# An antibody Fv against AnvM

Let's begin with the surface our antibody covers. The target is AnvM, the anaerobic and virulence modulator of Pseudomonas aeruginosa. Our patch brings together its N-terminal segment, leucine-bearing strands, nearby loops, and a helix near the C-terminus that mixes oily and charged side chains.

Here is the target: MMFERSPDDPLPLVYACSGCSNVAQLANDLALRLDRARLAEMSCIAGVGGDVPLLVRRARSGRPILALDGCPLHCVKGCLARHEVVPTLHLTLSEHGLKKRYGEDCEAQDAERLFVELERLLTPGGKRRCE

And here is the starting Fv: VH: QVQLVQSGAEVKKPGASVKVSCKGSGYTFTKYVIHWVRQAPGQRLEWIGEIIVQFGITKYNQKFKGRVTLTVDISASTAYMELSSLRSEDTAVYYCARRHVFYTTAFDIWGQGTLVTVSS VL: DVVMTQSPLSLPVTPGEPASISCRSSQSLLGGNGNTFLNWYLQKPGQSPQLLIYGFSKRASGVPDRFSGSGSGTDFTLKISRVEAEDVGVYYCMQTIQSPYTFGQGTKVEIK

Structure prediction before any mutation:
């Protein structure tokens, strides 16, 4: 496979929106799970939005970027755009079978489905997901 | 062996629709983006659109003004391109090609092409 | 749309001689993250395109080292150090910095 991630390549970066809606919190939880599984490196979108030099340099490093926005306000995409960074893959979770709501979490079934889909995408060279 | 295998040639009349299939094998289908590109006789390659297989996210070249629809059937490892309201200038070889969703924008594997002929 | 312009459009060559193909874009292909979104393909007679060069200068797997890419910003060059009979076909550059992705006109390389 010509374009598979090798074990020596740096992990993709993941950025997630912050906010109180169910989909915003799910975006953050997904990014954290991916980081903990060593499938991506979660970096601080607030630092990018606040123009923090180290965090901006990381965003501009040429590493693949997964951007997770909860809703069409696209705060993550907007923060990256301040620094002319276009994410490699951009997901708006409310467009993937979820409705934006306040005062509650996304259903565990939907959260797990999205994590499994992202895990399959980011697992290096793997044939299939372990259960 | 990684490959994309497309459906056979089609002959259509103006105003009809065509649906071309593209079956991937030898790789993890959901890790890739499927692009569609056409080449009319004597013309350059022309990008039609893309579909991110895992999520069904599409982008289209606006030139086609909503006449194109891209879909996937993940369980069949197959992508589809449907082009409606066919015109004679849609006569071309239609290719599918893949790129990795994360690690390149280059199309590293192409299907064999499907000739679509639109004639009155 | 980003316009891609190739020259020459036809390139007759003698086997063993070098060849050089130019590709110019109407805007910079250098992204904000330092990547350059320019790829080269070869379409041999009767075949579908195949990837030669990605990221303006990196050879795809299985591509001979007689092929090299160079350039910056808006001006790019594909070189073949010694043309072989199997190198005949139409060469295309493609930009992927923005949608719609666009190709150059093609450069037909043939043995004279």
């Amino acid at each position: 496979m010509m374009f598979e991630r090798s074990p020596d390549d740096p992990l993709p970066l993941v950025y997630a929106c912050s906010g109180c809606s169910n989909v915003a919190q799910l975006a953050n939880d997904l990014a954290l799970r991916l980081d903990r599984a060593r499938l991506a490196e979660m970096s601080c979108i607030a630092g990018v939005g606040g123009d923090v030099p180290l965090l901006v340099r990381r965003a501009r490093s040429g590493r693949p970027i997964l951007a997770l926005d909860g809703c069409p306000l696209h705060c993550v995409k907007g923060c990256l755009a301040r620094h002319e960074v276009v994410p490699t893959l951009h997901l708006t979770l409310s467009e993937h079978g979820l409705k934006k709501r306040y005062g509650e979490d996304c259903e565990a079934q939907d959260a797990e489905r999205l994590f499994v889909e992202l895990e399959r995408l980011l697992t290096p060279g793997g044939k299939r997901r372990c259960e | 062996q990684v490959q994309l295998v497309q459906s056979g040639a089609e002959v259509k009349k103006p105003g009809a629709s065509v649906k071309v299939s593209c079956k991937g094998s030898g790789y993890t289908f959901t890790k890739y983006v499927i692009h569609w590109v056409r080449q009319a006789p004597g013309q350059r390659l022309e990008w039609i659109g893309e579909i991110i297989v895992q999520f069904g996210i599409t982008k289209y070249n606006q030139k086609f003004k909503g006449r194109v629809t891209l879909t996937v059937d993940i369980s069949a490892s197959t992508a589809y391109m449907e082009l409606s309201s066919l015109r004679s200038e849609d006569t071309a070889v239609y290719y599918c090609a893949r790129r990795h969703v994360f690690y390149t924008t280059a199309f590293d594997i192409w299907g064999q092409g499907t000739l679509v002929t639109v004639s009155s | 749309d980003v316009v891609m312009t190739q020259s020459p459009l036809s390139l007759p060559v003698t086997p063993g001689e070098p060849a050089s193909i130019s590709c110019r874009s109407s805007q910079s292909l250098l992204g904000g993250n330092g990547n350059t979104f320019l790829n080269w393909y070869l379409q041999k007679p009767g075949q579908s395109p195949q990837l030669l060069i990605y990221g303006f200068s990196k050879r795809a797997s299985g591509v001979p080292d007689r092929f090299s890419g160079s350039g910056s910003g808006t001006d790019f060059t594909l070189k073949i150090s010694r043309v072989e009979a199997e190198d005949v076909g139409v060469y295309y550059c493609m930009q992927t910095i923005q949608s719609p992705y666009t190709f150059g006109q093609g450069t037909k390389v043939e043995i004279k």

Nothing here is measured in a lab: every structure and outcome is a computed prediction. Antibody residues carry H: or L: for the heavy or light chain, numbered sequentially along each, and target residues have no prefix. We build each variant from the best design so far, the incumbent, and compare the two.

At the outset, CDR-H2 lies against the Leu89 strand and the helix, with CDR-H1 at the helix's end. CDR-H3 stretches from Phe3 to Leu122, while the light chain touches Arg60, Gly62 and Phe3.

## CDR-H3 and the flanking loops

Introduce H:K31R, H:H100E and L:N33D together, and what you get is a large improvement in predicted binding. H:Arg31 keeps the lysine's hydrogen bond to the Thr123 backbone and adds one to that of Leu121, although it sits near the like charge of Arg5. H:Glu100 rests on Phe3, as the histidine did. L:Asp33 gives up Arg60 but makes a backbone hydrogen bond with Gly62, and H:Tyr103 gains contacts with Asp9, Pro10 and Pro12. We can't divide the credit from this variant alone. All three replacements go forward in the new incumbent.

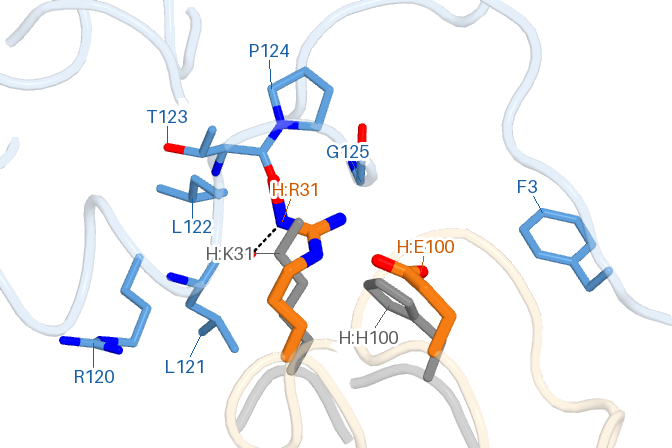
H:K31R and H:H100E beside Phe3 and Arg120 through Gly125, with old side chains gray, new ones orange and target residues blue. The close-ups each come from a single predicted structure, whose polar contacts are dashed; the discussion ignores those that don't recur across predictions.

Predicted binding with H:Y103W worsens. The tyrosine, in CDR-H3, nestles among Phe3, Arg5, Asp9, Pro12 and Pro64 and hydrogen-bonds to the Pro10 backbone. Tryptophan loses that bond, along with Asp9 and Pro64. Presumably a larger ring without the hydroxyl fits this partly polar niche less well. We keep tyrosine.

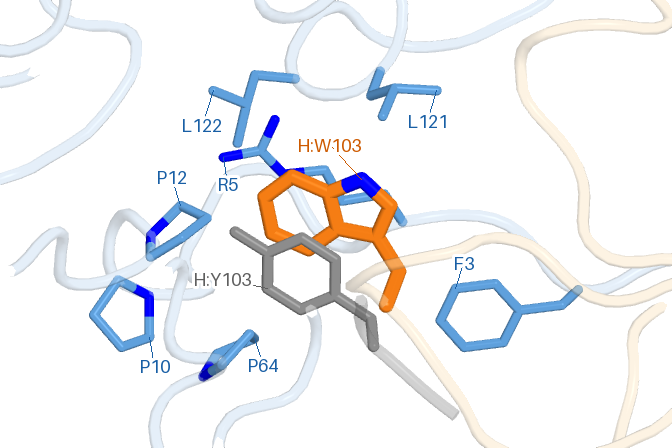
H:Y103W among Phe3, Arg5, Pro10, Pro12 and Pro64.

Carrying H:Y103L, the binder is expected to attach far less firmly. The complex can no longer be placed reliably, so we can't read new contacts. Leucine has neither ring nor hydroxyl, which suggests the tyrosine helps anchor the whole interface. The incumbent stays.

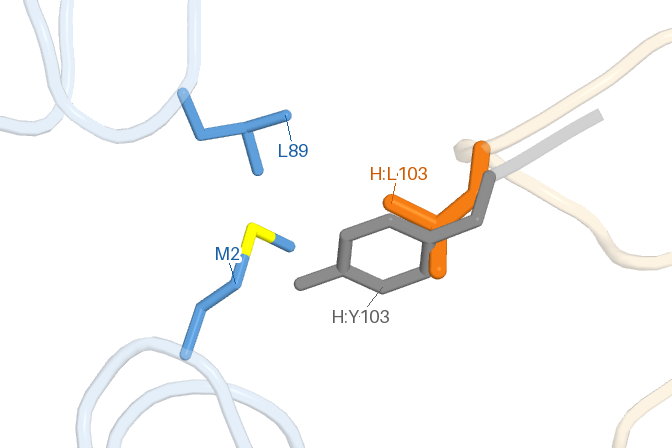
H:Y103L with Met2 and Leu89, the old binder overlaid on the new pose.

What H:R31K, L:D33N and L:I97L do together, basically, is leave predicted binding as it was. H:Lys31 bonds to the backbone of Thr123 and Pro124, L:Asn33 touches Gly62 without the backbone bond, and neither residue at L:97, in CDR-L3, steadily meets the target. We keep the incumbent. Notice that two of our first three replacements are undone here at no clear cost. That points to H:Glu100 as the source of the earlier gain, though only indirectly.

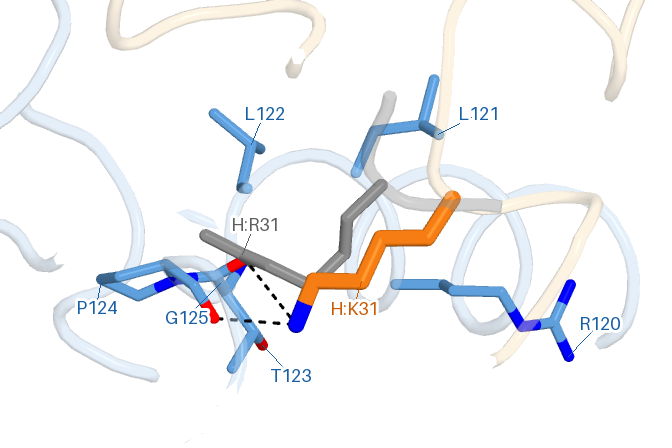
H:R31K beside Arg120 through Gly125.

Introduce H:F102L and what you get is no real shift in modelled binding. This CDR-H3 phenylalanine covers Pro64, Thr88, Leu89, Leu121 and Leu122, whereas leucine retains only Pro64 and Leu122. A smaller hydrophobic group apparently suffices on this oily patch, but the incumbent keeps its ring.

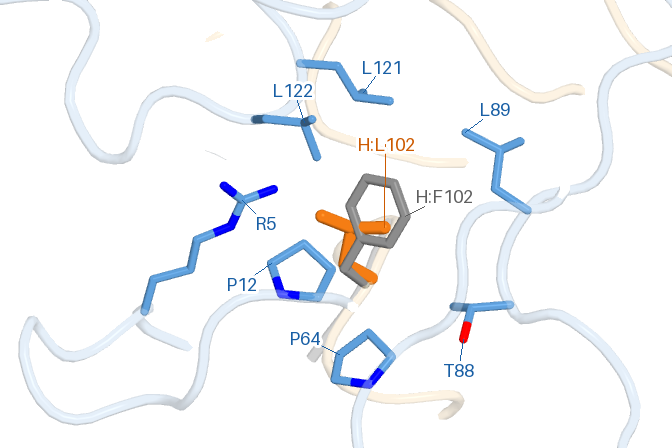
H:F102L among Pro64, Thr88, Leu89, Leu121 and Leu122.

Predicted binding with H:R31K alone holds. Arginine bonds to the backbone at Leu121 and Thr123, and lysine does so at Thr123 and Pro124. The end of a helix exposes carbonyls that either side chain can reach, which may explain the tie. Arginine stays.

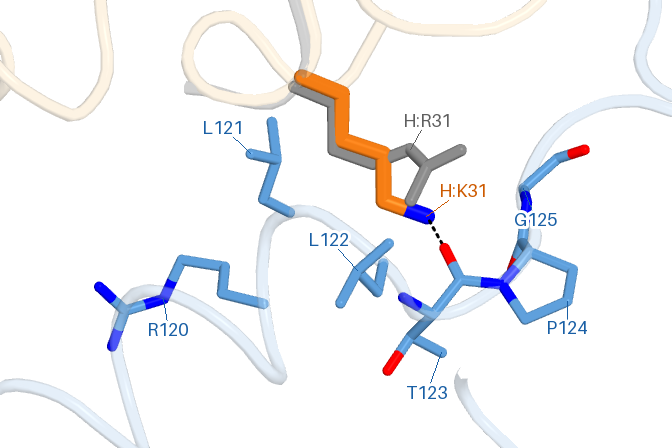
H:R31K beside Leu121, Thr123 and Pro124.

## The target's N-terminus and the helix

Carrying L:A60L, the binder is predicted to attach more firmly. Alanine at this CDR-L2 position makes no lasting contact, but leucine reaches Met1, Met2 and Phe3. These are all hydrophobic, so burying them is the likely benefit. Across the interface, H:Gln54 also gains a hydrogen bond to Arg120. This variant becomes the incumbent.

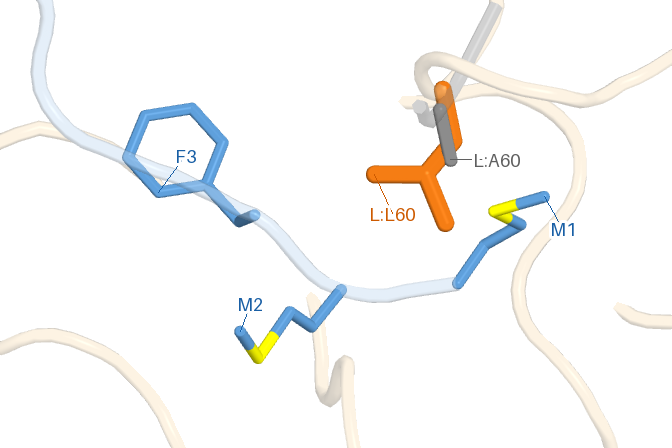
L:A60L beside Met1, Met2 and Phe3.

What H:R31D does, basically, is leave computed binding where it was. Arginine's bonds to the backbone, now at Arg120 and Thr123, disappear. Aspartate only grazes Arg120 and Leu121, and the binder shifts its seat. Perhaps relief from the repulsion with Arg5 offsets the loss, or perhaps this position simply contributes little. The incumbent stands.

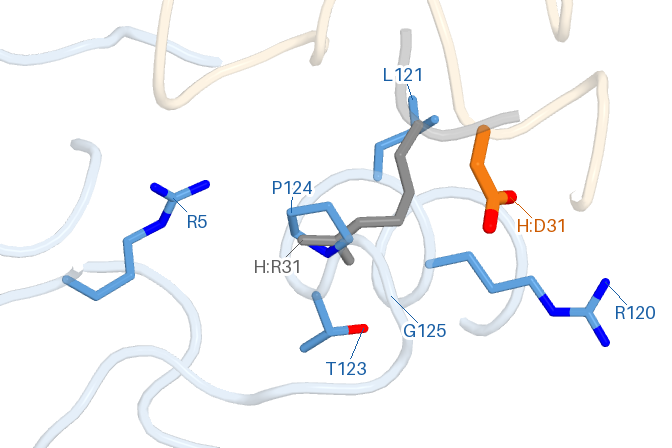
H:R31D with Arg5, Arg120, Leu121 and Thr123.

Introduce H:F55S and what you get is a steep decline in predicted binding. The phenylalanine, in CDR-H2, spans Leu91 and His96 on one side and the helix residues Glu117, Leu118 and Leu121 on the other. With serine, no trustworthy arrangement emerges. A small polar group probably cannot fill that largely hydrophobic space, so we keep phenylalanine.

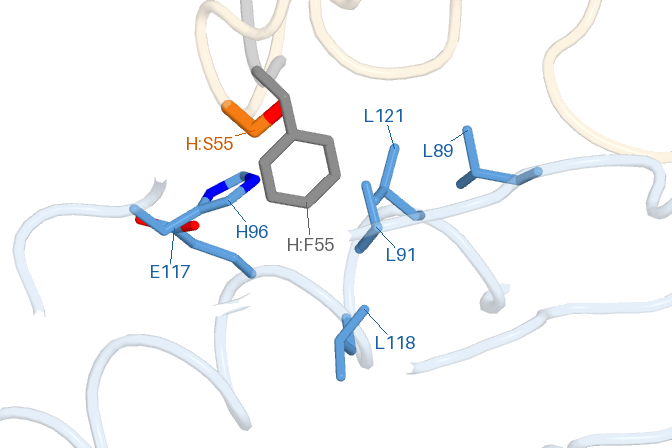
H:F55S among Leu91, His96, Glu117, Leu118 and Leu121.

## CDR-H3 and the light-chain face

Modelled binding with H:Y103W, now alongside L:Leu60, worsens. Tryptophan picks up Leu121 and Leu122 this time, yet again loses Asp9, Pro64 and the bond to Pro10. Extra oily contact doesn't seem to repay the loss of a specific fit, and tyrosine stays.

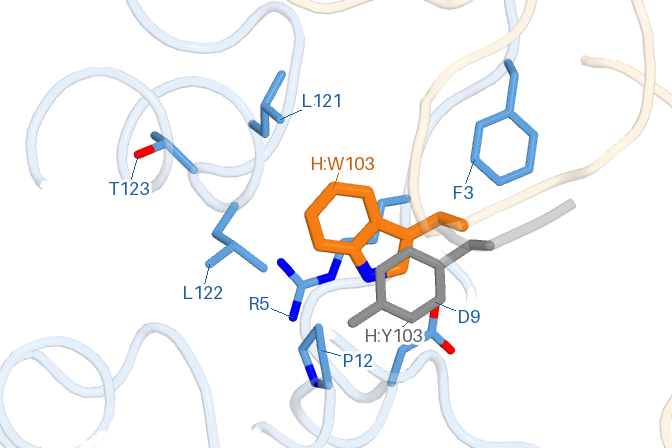
H:Y103W among Phe3, Arg5, Pro12, Leu121 and Leu122.

Carrying L:D33N, the binder is expected to attach about as firmly. Contact with Arg60 goes, but the hydrogen bond with Gly62 survives. That bond runs between backbones, which is probably why the side chain's charge matters so little. We stay with aspartate.

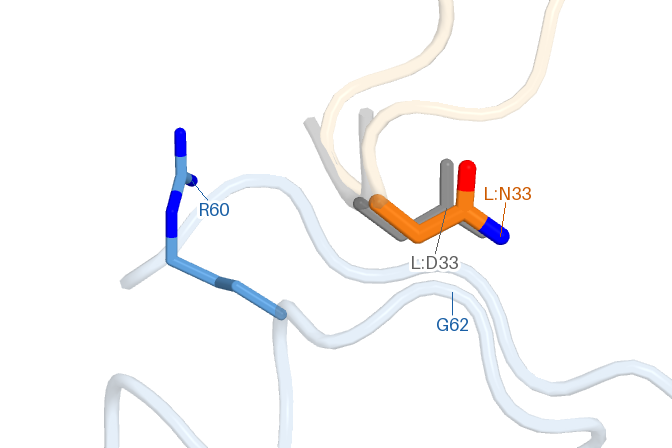
L:D33N beside Arg60 and Gly62.

What L:Y54L does, basically, is leave predicted binding unchanged. This framework position leans against Phe3 whether it holds tyrosine or leucine, so a nonpolar surface appears to be enough. The incumbent remains.

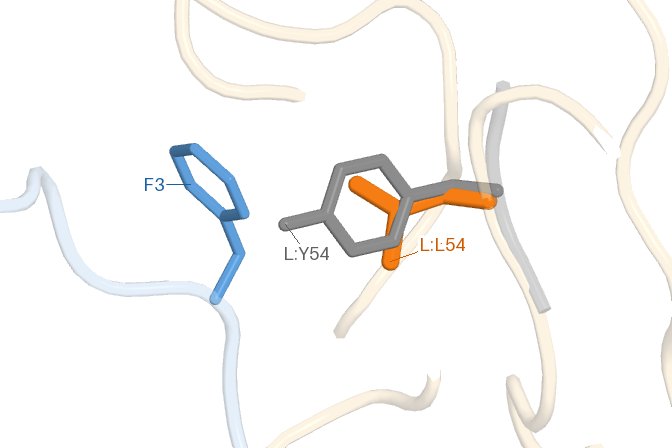
L:Y54L beside Phe3.

Introduce H:D108Q and what you get is a large drop in computed binding. Glutamine, near the base of CDR-H3, keeps the aspartate's contact with Phe3 and the hydrogen bond to its backbone, but loses Met2. H:Glu100 and H:Tyr103 also let go of Phe3. A longer, neutral side chain may unsettle the target's N-terminal segment, though the contacts only partly explain so big an effect. Aspartate stays.

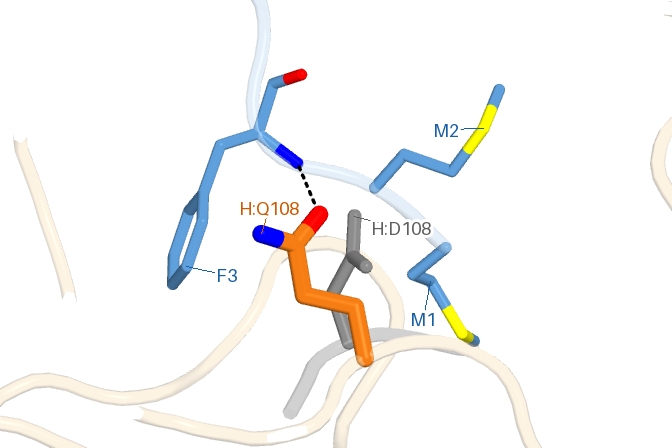
H:D108Q beside Met1, Met2 and Phe3.

Predicted binding with L:G32H holds. The glycine's backbone bonds to Arg60, while histidine instead touches Glu84 and hydrogen-bonds to it. That looks like an even trade for CDR-L1, and we keep glycine.

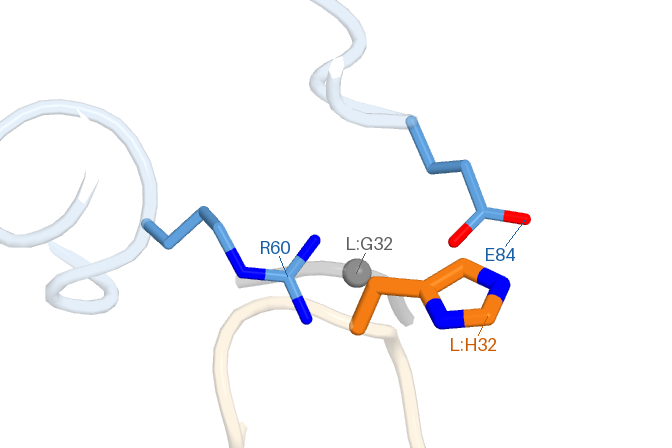
L:G32H with Arg60 and Glu84.

## Around the edges of the patch

Carrying H:Q54L, L:D33N and L:L60A, the binder is predicted to attach far less firmly. H:Leu54 still meets Glu117 and Leu121 but cannot make glutamine's hydrogen bond to Arg120. L:Asn33 moves its backbone bond from Gly62 to Ser61, and L:Ala60 keeps Met1 while losing Met2 and Phe3. The earlier single replacements suggest that losing L:Leu60 hurts and the L:33 change matters little, but the share of H:Q54L is unknown. None goes forward.

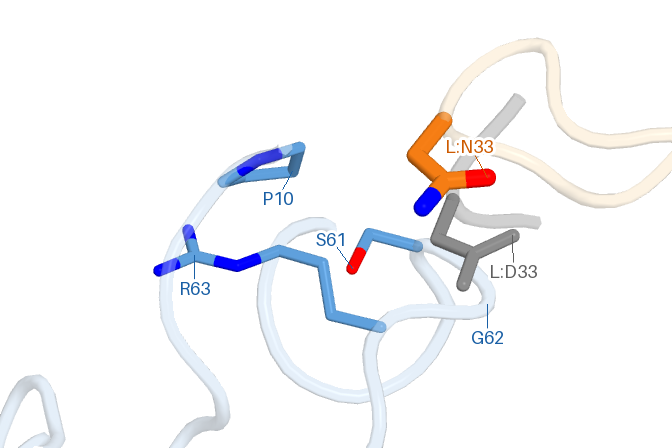
L:D33N with Ser61, Gly62 and Arg63, the old binder overlaid on the new pose.

What L:L60F does, basically, is reduce modelled binding. Phenylalanine touches Met1, Met2 and Phe3 just as leucine does, so the local contacts don't explain it. Farther off, H:Phe55 loses His96 and Leu121, so the bulkier ring may nudge the whole binder. We keep leucine.

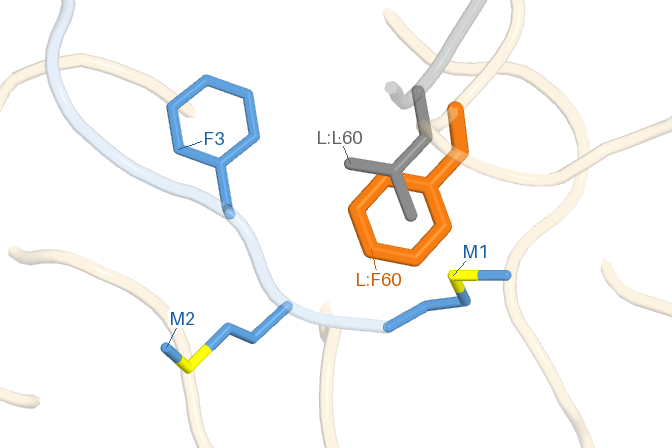
L:L60F beside Met1, Met2 and Phe3.

Introduce H:T30E and what you get is an improvement in predicted binding. Threonine, in CDR-H1, only brushes Arg120 and Leu121. Glutamate lies against Arg120 and forms a salt bridge with it, so added reach and a complementary charge plausibly account for the gain. This is our new incumbent.

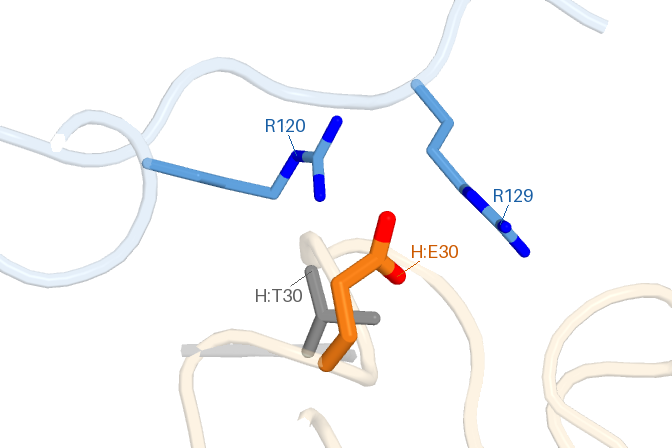
H:T30E with Arg120 and Arg129.

Predicted binding with H:E30T, H:Y103W and L:D33N worsens. The Arg120 salt bridge is gone, H:Trp103 bonds to the backbone of Leu122 where tyrosine bonded to Pro10, and L:Asn33 leaves Arg60 while bonding to Ser61 and Gly62. The decline agrees with what we have seen at H:30 and H:103 separately, though we can't apportion it here. The incumbent stands.

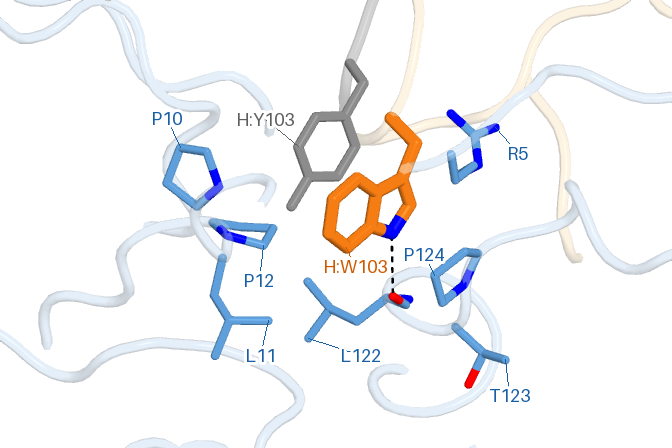
H:Y103W among Arg5, Pro10, Leu11, Pro12, Leu122 and Pro124.

## The whole interface

The best design overall carries H:T30E, H:K31R, H:H100E, L:N33D and L:A60L. It is predicted to bind far better than the start, and its interface is modelled with confidence.

Here is its sequence: VH: QVQLVQSGAEVKKPGASVKVSCKGSGYTFERYVIHWVRQAPGQRLEWIGEIIVQFGITKYNQKFKGRVTLTVDISASTAYMELSSLRSEDTAVYYCARREVFYTTAFDIWGQGTLVTVSS VL: DVVMTQSPLSLPVTPGEPASISCRSSQSLLGGDGNTFLNWYLQKPGQSPQLLIYGFSKRLSGVPDRFSGSGSGTDFTLKISRVEAEDVGVYYCMQTIQSPYTFGQGTKVEIK

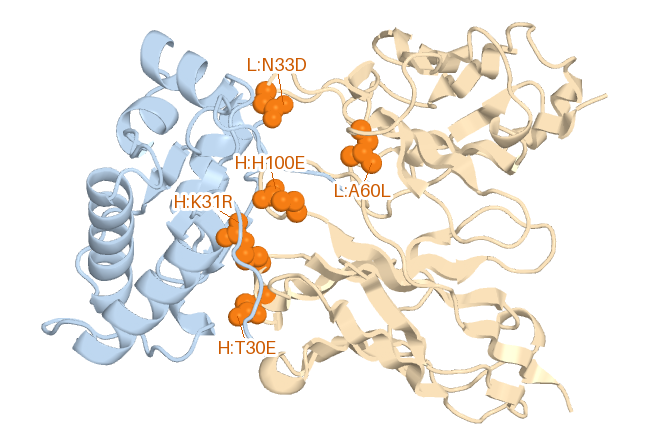
The final complex, with the target pale blue, the binder pale orange and side chains that differ from the start as orange spheres.

So what does AnvM want from a binder? The predictions favor two aromatic anchors: phenylalanine at H:55, between strand and helix, and tyrosine at H:103, bonded to the Pro10 backbone. Around Met1, Met2 and Phe3, they favor a short acidic side chain at H:108 and a medium-sized aliphatic one, leucine, at L:60.

They also favor glutamates facing the target's arginines. H:Glu30 pairs with Arg120, and in the final complex H:Glu100 pairs with Arg5, although its benefit is inferred and never tested alone. There is more freedom at H:31, L:32 and L:33, and leucine can stand in for the ring at either H:102 or L:54.

What the predictions tell us to avoid is serine at H:55, leucine or tryptophan at H:103, glutamine at H:108, and a side chain as small as alanine or as bulky as phenylalanine at L:60.